Interviewer: The target is a PqqD family protein from the Terrabacteria group: MKIKEGFVLREIAGKAVVIAVGEASKTFHGMINLNSAGKDIWQGVADGLNEDEIAKRLTEIYEVDLETAKEDTHRLVQKMYEAGVVEG

The starting antibody Fv, numbered sequentially along each chain, is: VH: EVQLVESGGALVQPGRSLRLSCAASGFTLSDSEMHWVRQAPGKGLEWVSGINFEGEPIGYADSVKGRFTISRDNAKNSLYLQVNSLRAEDTALYYCVKAPKYVIDVDKPTPTEGYWGQGTLVTVSS VL: DIVMTQFPLSLPVTPGEPASISCRSSQSLQYSSAITQLDWYLQKPGQSPQLLIYLASYRASGVPDRFSGSGSGTDFTLKISRVEAEDVGVYYCMQSFDLYTFGQGTRLEIK

The predicted pose of the binder on its target:
């Protein structure tokens, strides 16, 4: 899985958000608000990690067990797919 | 409260140019996708151009490509439309628009508030 | 360019009766499984347009439950379950799949 071209993480009005830039801004008009864990999941996808690798990284950063981290990662990754921001 | 105030519309002859302005207040314009939409007298709505969060033009309607240029000035919190080589068909009320965005951080997308100004009238007549 | 076609263009309605407005696009507006890039706007007499429905089926803030949107792909419908006098105006569909295009508008009037 990978982030589609033209989707970037920016700070807007004090919040971390995913938005479209360049050619993607002709077709995508939404935004995704990300909390701290969401930013780490986004970065994991950008780094080429799969969901299991992302979840393991989350357990190293946060007080969360692996099963919960896998569930949270999967939930956000599925929203990214459904929104058309991630492919693969 | 959000306000969008357009100005610069005038009665002009074909081939002339105008600069339309939109002063924004109640929000930071560079945090928004902004558009120009026009409506000829007694006619429907026509999207003209948009500018994204990064300040890049999203595009232009085919009817205005090569003649119109969208821009913004973040320091003045203002949106602009340079309208060149005006034709009779460009006669319209020009709206400044703050686009609603759908936020997808929950199960159901929710819209941010969108806003339209009152418009500025451009009349192109011989 | 995506062409948006609305019908009917004129819709006289008796108060309290339902109304239905159709919109068809020249190509699919399905961006993803969750996102259909079709919005509905209402322009009341003497006013700027206001958003009614976004992403084909979601009501914008403050829009009454009597308004509903449906459809996917290329065929879309806006329904008003019981028309009220305040609903008069011109209804536009708008695609946002490739830049932006409005339909021609449907003028809803009380008869």

Designer: All structures and binding outcomes here are model predictions, not assay measurements.

Interviewer: Is heavy-chain D105K with light-chain Y31L/L99G expected to keep, gain or lose binding?

Designer: It is predicted to lose a great deal. Light-chain Tyr31 lies against target Thr27, Phe28 and Gly84, hydrogen-bonding to the Gly84 backbone; leucine keeps only Phe28. Gly99 gives up the backbone hydrogen bond and packing with target Lys26. Heavy-chain Lys105 leaves target Asn33 and grazes Lys79, a like charge. The blame cannot be divided, and the starting design remains the template, our running best.

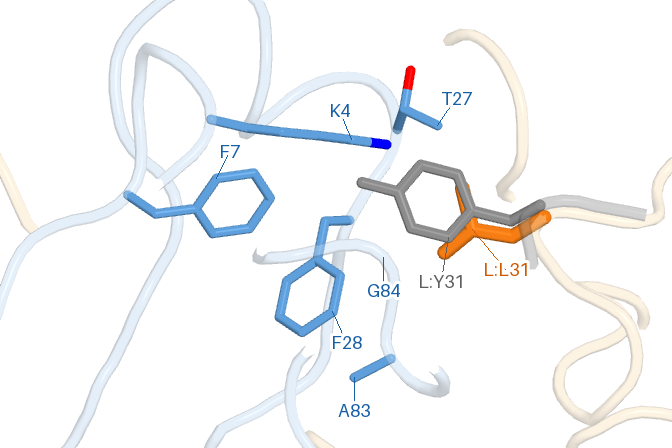
Light-chain Y31L near target Thr27, Phe28 and Gly84, with the old side chain gray, the new one orange and target residues blue. Here and below, any dashes link polar atoms that lie close in one sampled model; the text follows the consensus of the predictions, so the two can differ.

Interviewer: Could heavy-chain Y102L/D105Y boost predicted binding?

Designer: No, it is predicted to reduce binding. In CDR-H3, Leu102 keeps the backbone pairing with target Met31 but loses the ring's contact with His29 and Gly30. Tyr105 only brushes target Asn33, where aspartate sits snugly.

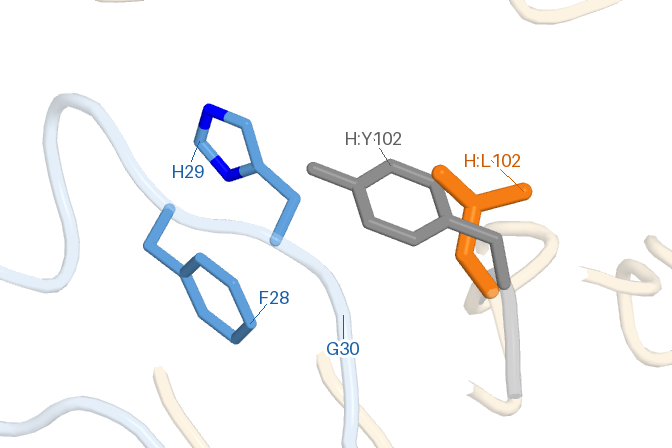
Heavy-chain Y102L beside target Phe28, His29 and Gly30.

Interviewer: Does heavy-chain I58L/K101L with light-chain A34I do anything to binding?

Designer: Yes, it strengthens predicted binding, and this becomes the template. Heavy-chain Leu101 loses lysine's hydrogen bond to target His29 but still covers His29 and Met31, perhaps profitably without a charge to bury. Heavy-chain Glu33 and Tyr102 gain hydrogen bonds to His29, and Leu58 shifts from target Lys26 to Ser25. Light-chain Ile34 rests on target Glu82 without alanine's backbone bond. The credit belongs to the set.

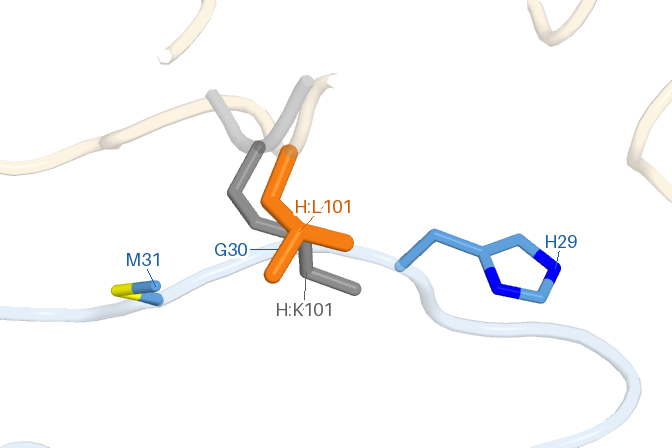
Heavy-chain K101L beside target His29, Gly30 and Met31.

Interviewer: What's the likely effect of light-chain S33A/F97L/L99G?

Designer: Likely no real change, so the template stands. In CDR-L3, Leu97 and Gly99 lose backbone bonds to target Thr27 and Lys26 respectively. In CDR-L1, Ala33 and Ile34 gain backbone bonds to target Glu82, which may compensate.

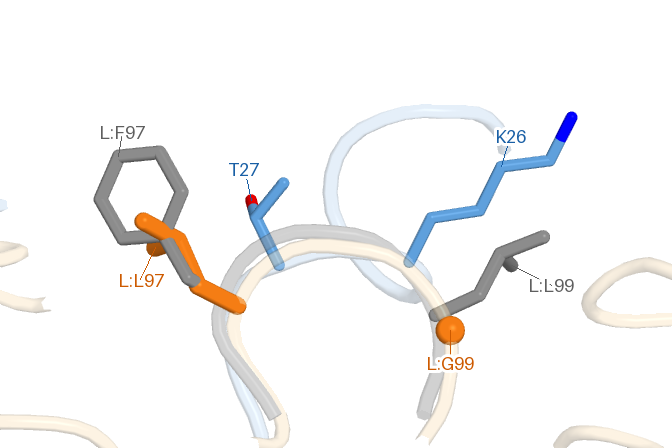
Light-chain F97L/L99G beside target Lys26 and Thr27.

Interviewer: Should heavy-chain N52S/D105E keep, gain or lose binding?

Designer: It is expected to lose binding. The shorter Ser52 drops asparagine's hydrogen bond to target Ser25, and heavy-chain Glu56 lets go of target Gly22. Glu105 retains the backbone bond to target Lys79 but loses aspartate's hydrogen bond and packing with Asn33. Reach seems to matter even when charge is conserved.

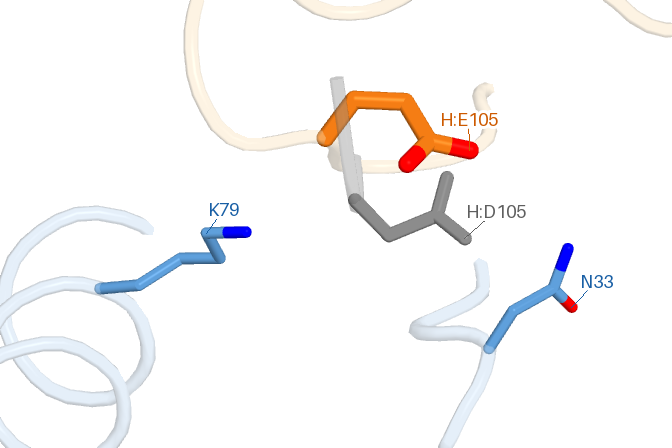
Heavy-chain D105E beside target Asn33 and Lys79.

Interviewer: Could heavy-chain E54D/L58W with light-chain Y31D improve predicted binding?

Designer: No, it is predicted to reduce binding sharply. Heavy-chain Asp54, apparently too short, loses the salt bridge to target Arg10. Bulky Trp58 moves onto target Lys26 and His29, and the heavy-chain Glu56 bond to Gly22 disappears. Light-chain Asp31 holds none of tyrosine's contacts.

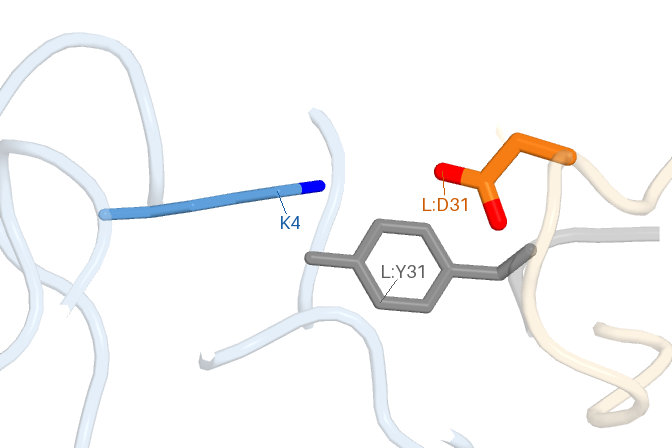
Light-chain Y31D near target Lys4, with the old binder laid onto the new pose.

Interviewer: Does heavy-chain L101I with light-chain Y31N/Y100F affect binding?

Designer: Not really, it's predicted to be neutral. Heavy-chain Ile101 still covers target His29 and Met31 and adds Gly30. Light-chain Phe100 stays against His29 without the hydroxyl's hydrogen bond. Light-chain Asn31 trades the ring's contacts for a hydrogen bond to the target Thr27 backbone, so a polar anchor may substitute there.

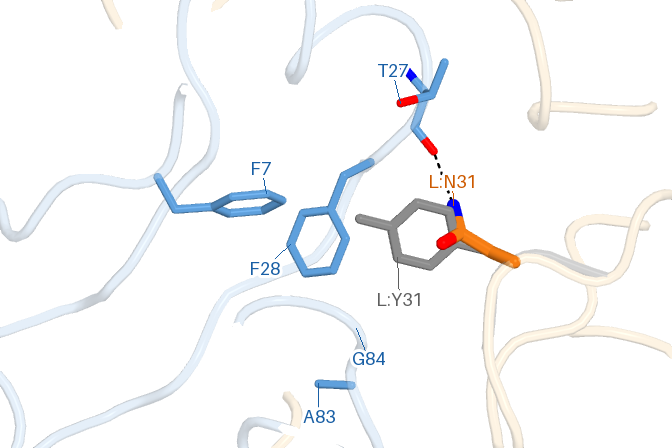
Light-chain Y31N near target Thr27, Phe28 and Gly84.

Interviewer: What's the likely effect of heavy-chain E56D/V103T with light-chain S33I?

Designer: A loss in predicted binding. Heavy-chain Asp56 no longer reaches the target Gly22 backbone, while Thr103, like valine, only skims target Met31 and Asn33. Light-chain Ile33 gains packing and a backbone bond with target Glu82, apparently too little to offset the shortened acid or the added polarity.

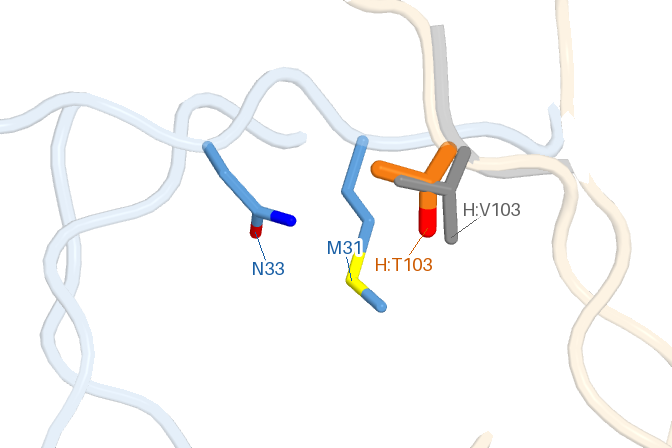
Heavy-chain V103T beside target Met31 and Asn33.

Interviewer: Is heavy-chain Y102L/V103I with light-chain Y31K expected to keep, gain or lose binding?

Designer: It is expected to keep it. Heavy-chain Leu102 sheds the ring's contacts but preserves backbone pairing with target His29 and Met31, and Ile103 settles against Met31. Light-chain Lys31, like asparagine, bonds to the target Thr27 backbone. The earlier loss with Y102L may therefore owe more to D105Y, though the templates differ.

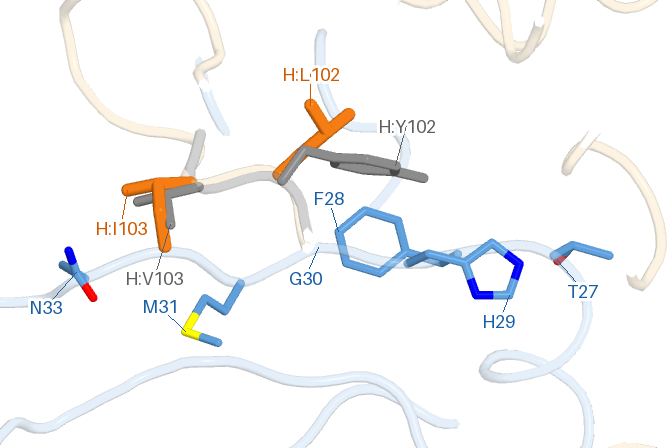
Heavy-chain Y102L/V103I beside target His29, Gly30, Met31 and Asn33.

Interviewer: Could heavy-chain Y102T with light-chain S32T/F97L boost predicted binding?

Designer: No, predicted binding stays level. Heavy-chain Thr102 also trades away ring packing while retaining the backbone pairing. Light-chain Thr32 keeps serine's bond to target Glu82 and adds packing, and Leu97 here keeps the backbone bond to target Thr27.

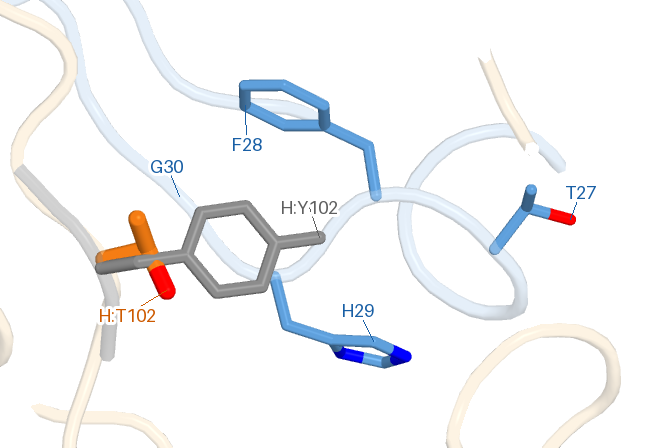
Heavy-chain Y102T beside target Phe28, His29 and Gly30.

Interviewer: Does heavy-chain L101G with light-chain I34D change binding?

Designer: Yes, it weakens predicted binding. Heavy-chain Gly101 has no side chain to cover target His29 and Met31, and neighbouring Tyr102 loses a hydrogen bond to His29. Light-chain Asp34 puts a negative charge beside target Glu82. Lost packing and repulsion could both contribute.

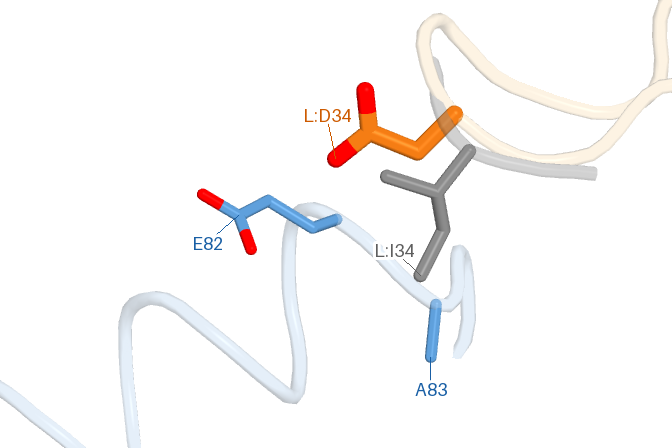
Light-chain I34D beside target Glu82 and Ala83.

Interviewer: What's the likely effect of heavy-chain Y102N with light-chain L99I?

Designer: Likely no real change. Heavy-chain Asn102 lacks the ring's contacts but still pairs with the target His29 and Met31 backbone, which needs no particular side chain. Light-chain Ile99 reproduces leucine's packing and backbone bond with target Lys26.

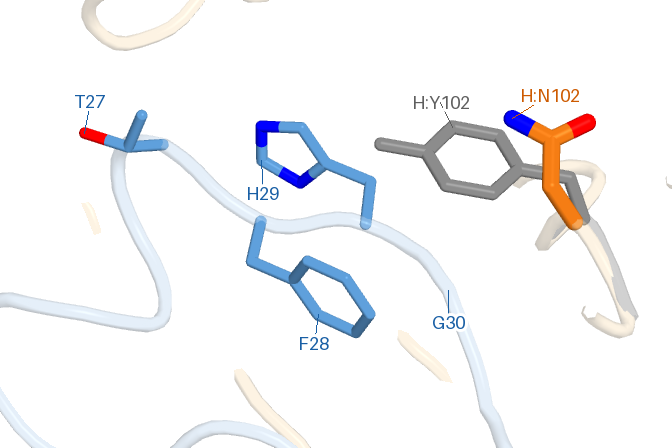
Heavy-chain Y102N beside target Phe28, His29 and Gly30.

Interviewer: Should heavy-chain L58S/Y102K/V103F keep, gain or lose binding?

Designer: It is predicted to lose heavily. Ser58 gives up packing on target Ser25, and Lys102 pairs with target Met31 but no longer His29. Phe103 reaches target Val17, Met31 and Asn33, yet its bulk may displace the loop: heavy-chain Leu101 and Ile104 lose target His29 and Ala83 respectively. Light-chain Leu99 also loses its bond to target Lys26.

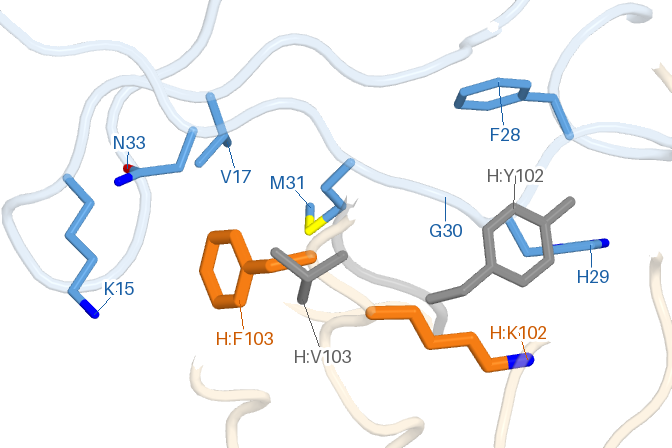
Heavy-chain Y102K/V103F near target Val17, His29, Met31 and Asn33.

Interviewer: Could heavy-chain F53L with light-chain F97L improve predicted binding?

Designer: Yes, it is predicted to boost binding, and this becomes the template. Heavy-chain Phe53 touches target Ile12, Ile19 and Met31, whereas leucine keeps only Ile19. Light-chain Leu97 loses its backbone bond to target Thr27, and Tyr31 slips off Thr27 too. These contacts don't explain the gain. F97L appears earlier in neutral combinations, which hints at F53L without isolating it.

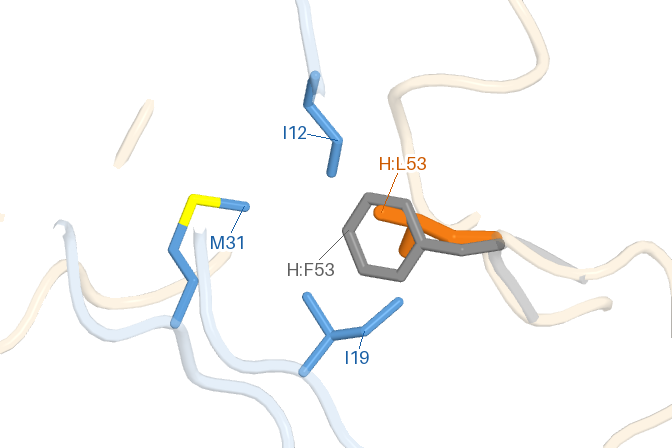
Heavy-chain F53L beside target Ile12, Ile19 and Met31.

Interviewer: Does heavy-chain S32N/P100A/Y102F do anything to binding?

Designer: Not really, it's predicted to be neutral. Positions 32 and 100 make no lasting target contact before or after. Phe102 keeps tyrosine's contacts and adds target Phe28. Heavy-chain Ile104 trades Phe28 for a backbone bond to target Asn33, while Val103 leaves Met31.

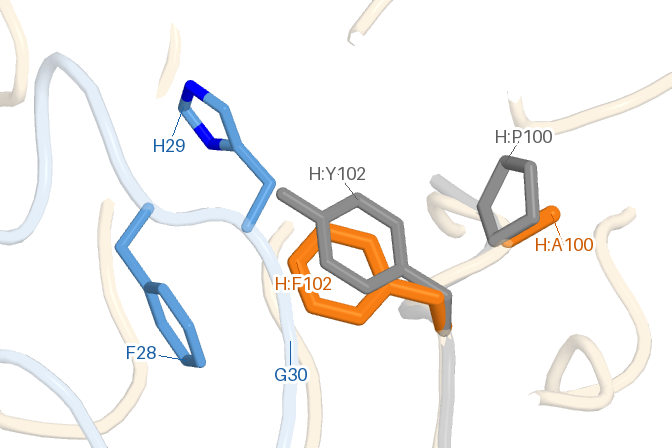
Heavy-chain Y102F/P100A with target Phe28, His29 and Gly30.

Interviewer: Which design is best overall?

Designer: The one carrying heavy-chain F53L/I58L/K101L and light-chain A34I/F97L, with far better predicted binding than the start and a confidently modelled interface: VH: EVQLVESGGALVQPGRSLRLSCAASGFTLSDSEMHWVRQAPGKGLEWVSGINLEGEPLGYADSVKGRFTISRDNAKNSLYLQVNSLRAEDTALYYCVKAPLYVIDVDKPTPTEGYWGQGTLVTVSS VL: DIVMTQFPLSLPVTPGEPASISCRSSQSLQYSSIITQLDWYLQKPGQSPQLLIYLASYRASGVPDRFSGSGSGTDFTLKISRVEAEDVGVYYCMQSLDLYTFGQGTRLEIK

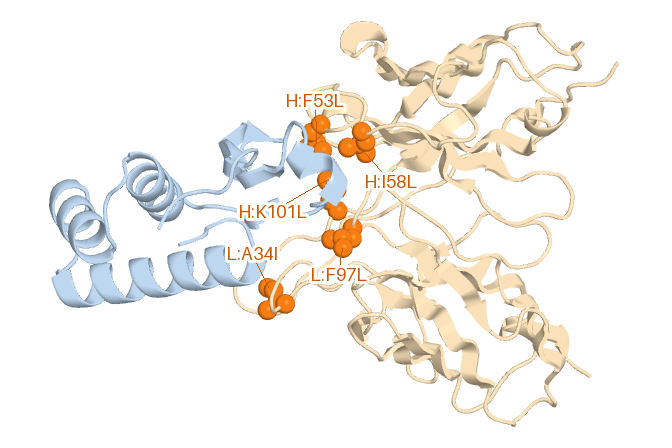
The whole final complex, with the target pale blue, the binder pale orange and side chains differing from the start as orange spheres.

Interviewer: What does this target want from a binder?

Designer: The predictions favor a CDR-H3 whose backbone pairs with target His29 and Met31. On the heavy chain, that goes with leucine or isoleucine at 101, valine or isoleucine at 103, Ile104 against target Phe28, Ile32 and Ala83, and aspartate at 105. Position 102 tolerates varied side chains while the pairing holds. In CDR-H2, they favor leucines at 53 and 58, Asn52 for target Ser25, and glutamates at 54 and 56 long enough to reach target Arg10 and Gly22.

On the light chain, they favor a residue at 31 that hydrogen-bonds to the target backbone, a hydrophobic one at 34 beside target Glu82, leucine or isoleucine at 99 against Lys26, and an aromatic at 100 against His29.

Although the mutations come in combinations, the predictions argue against acids at light-chain 31 and 34. On the heavy chain, avoid shortening the CDR-H2 polar residues, replacing Asp105, glycine at 101, lysine at 102, serine at 58, and large aromatics at 58 or 103.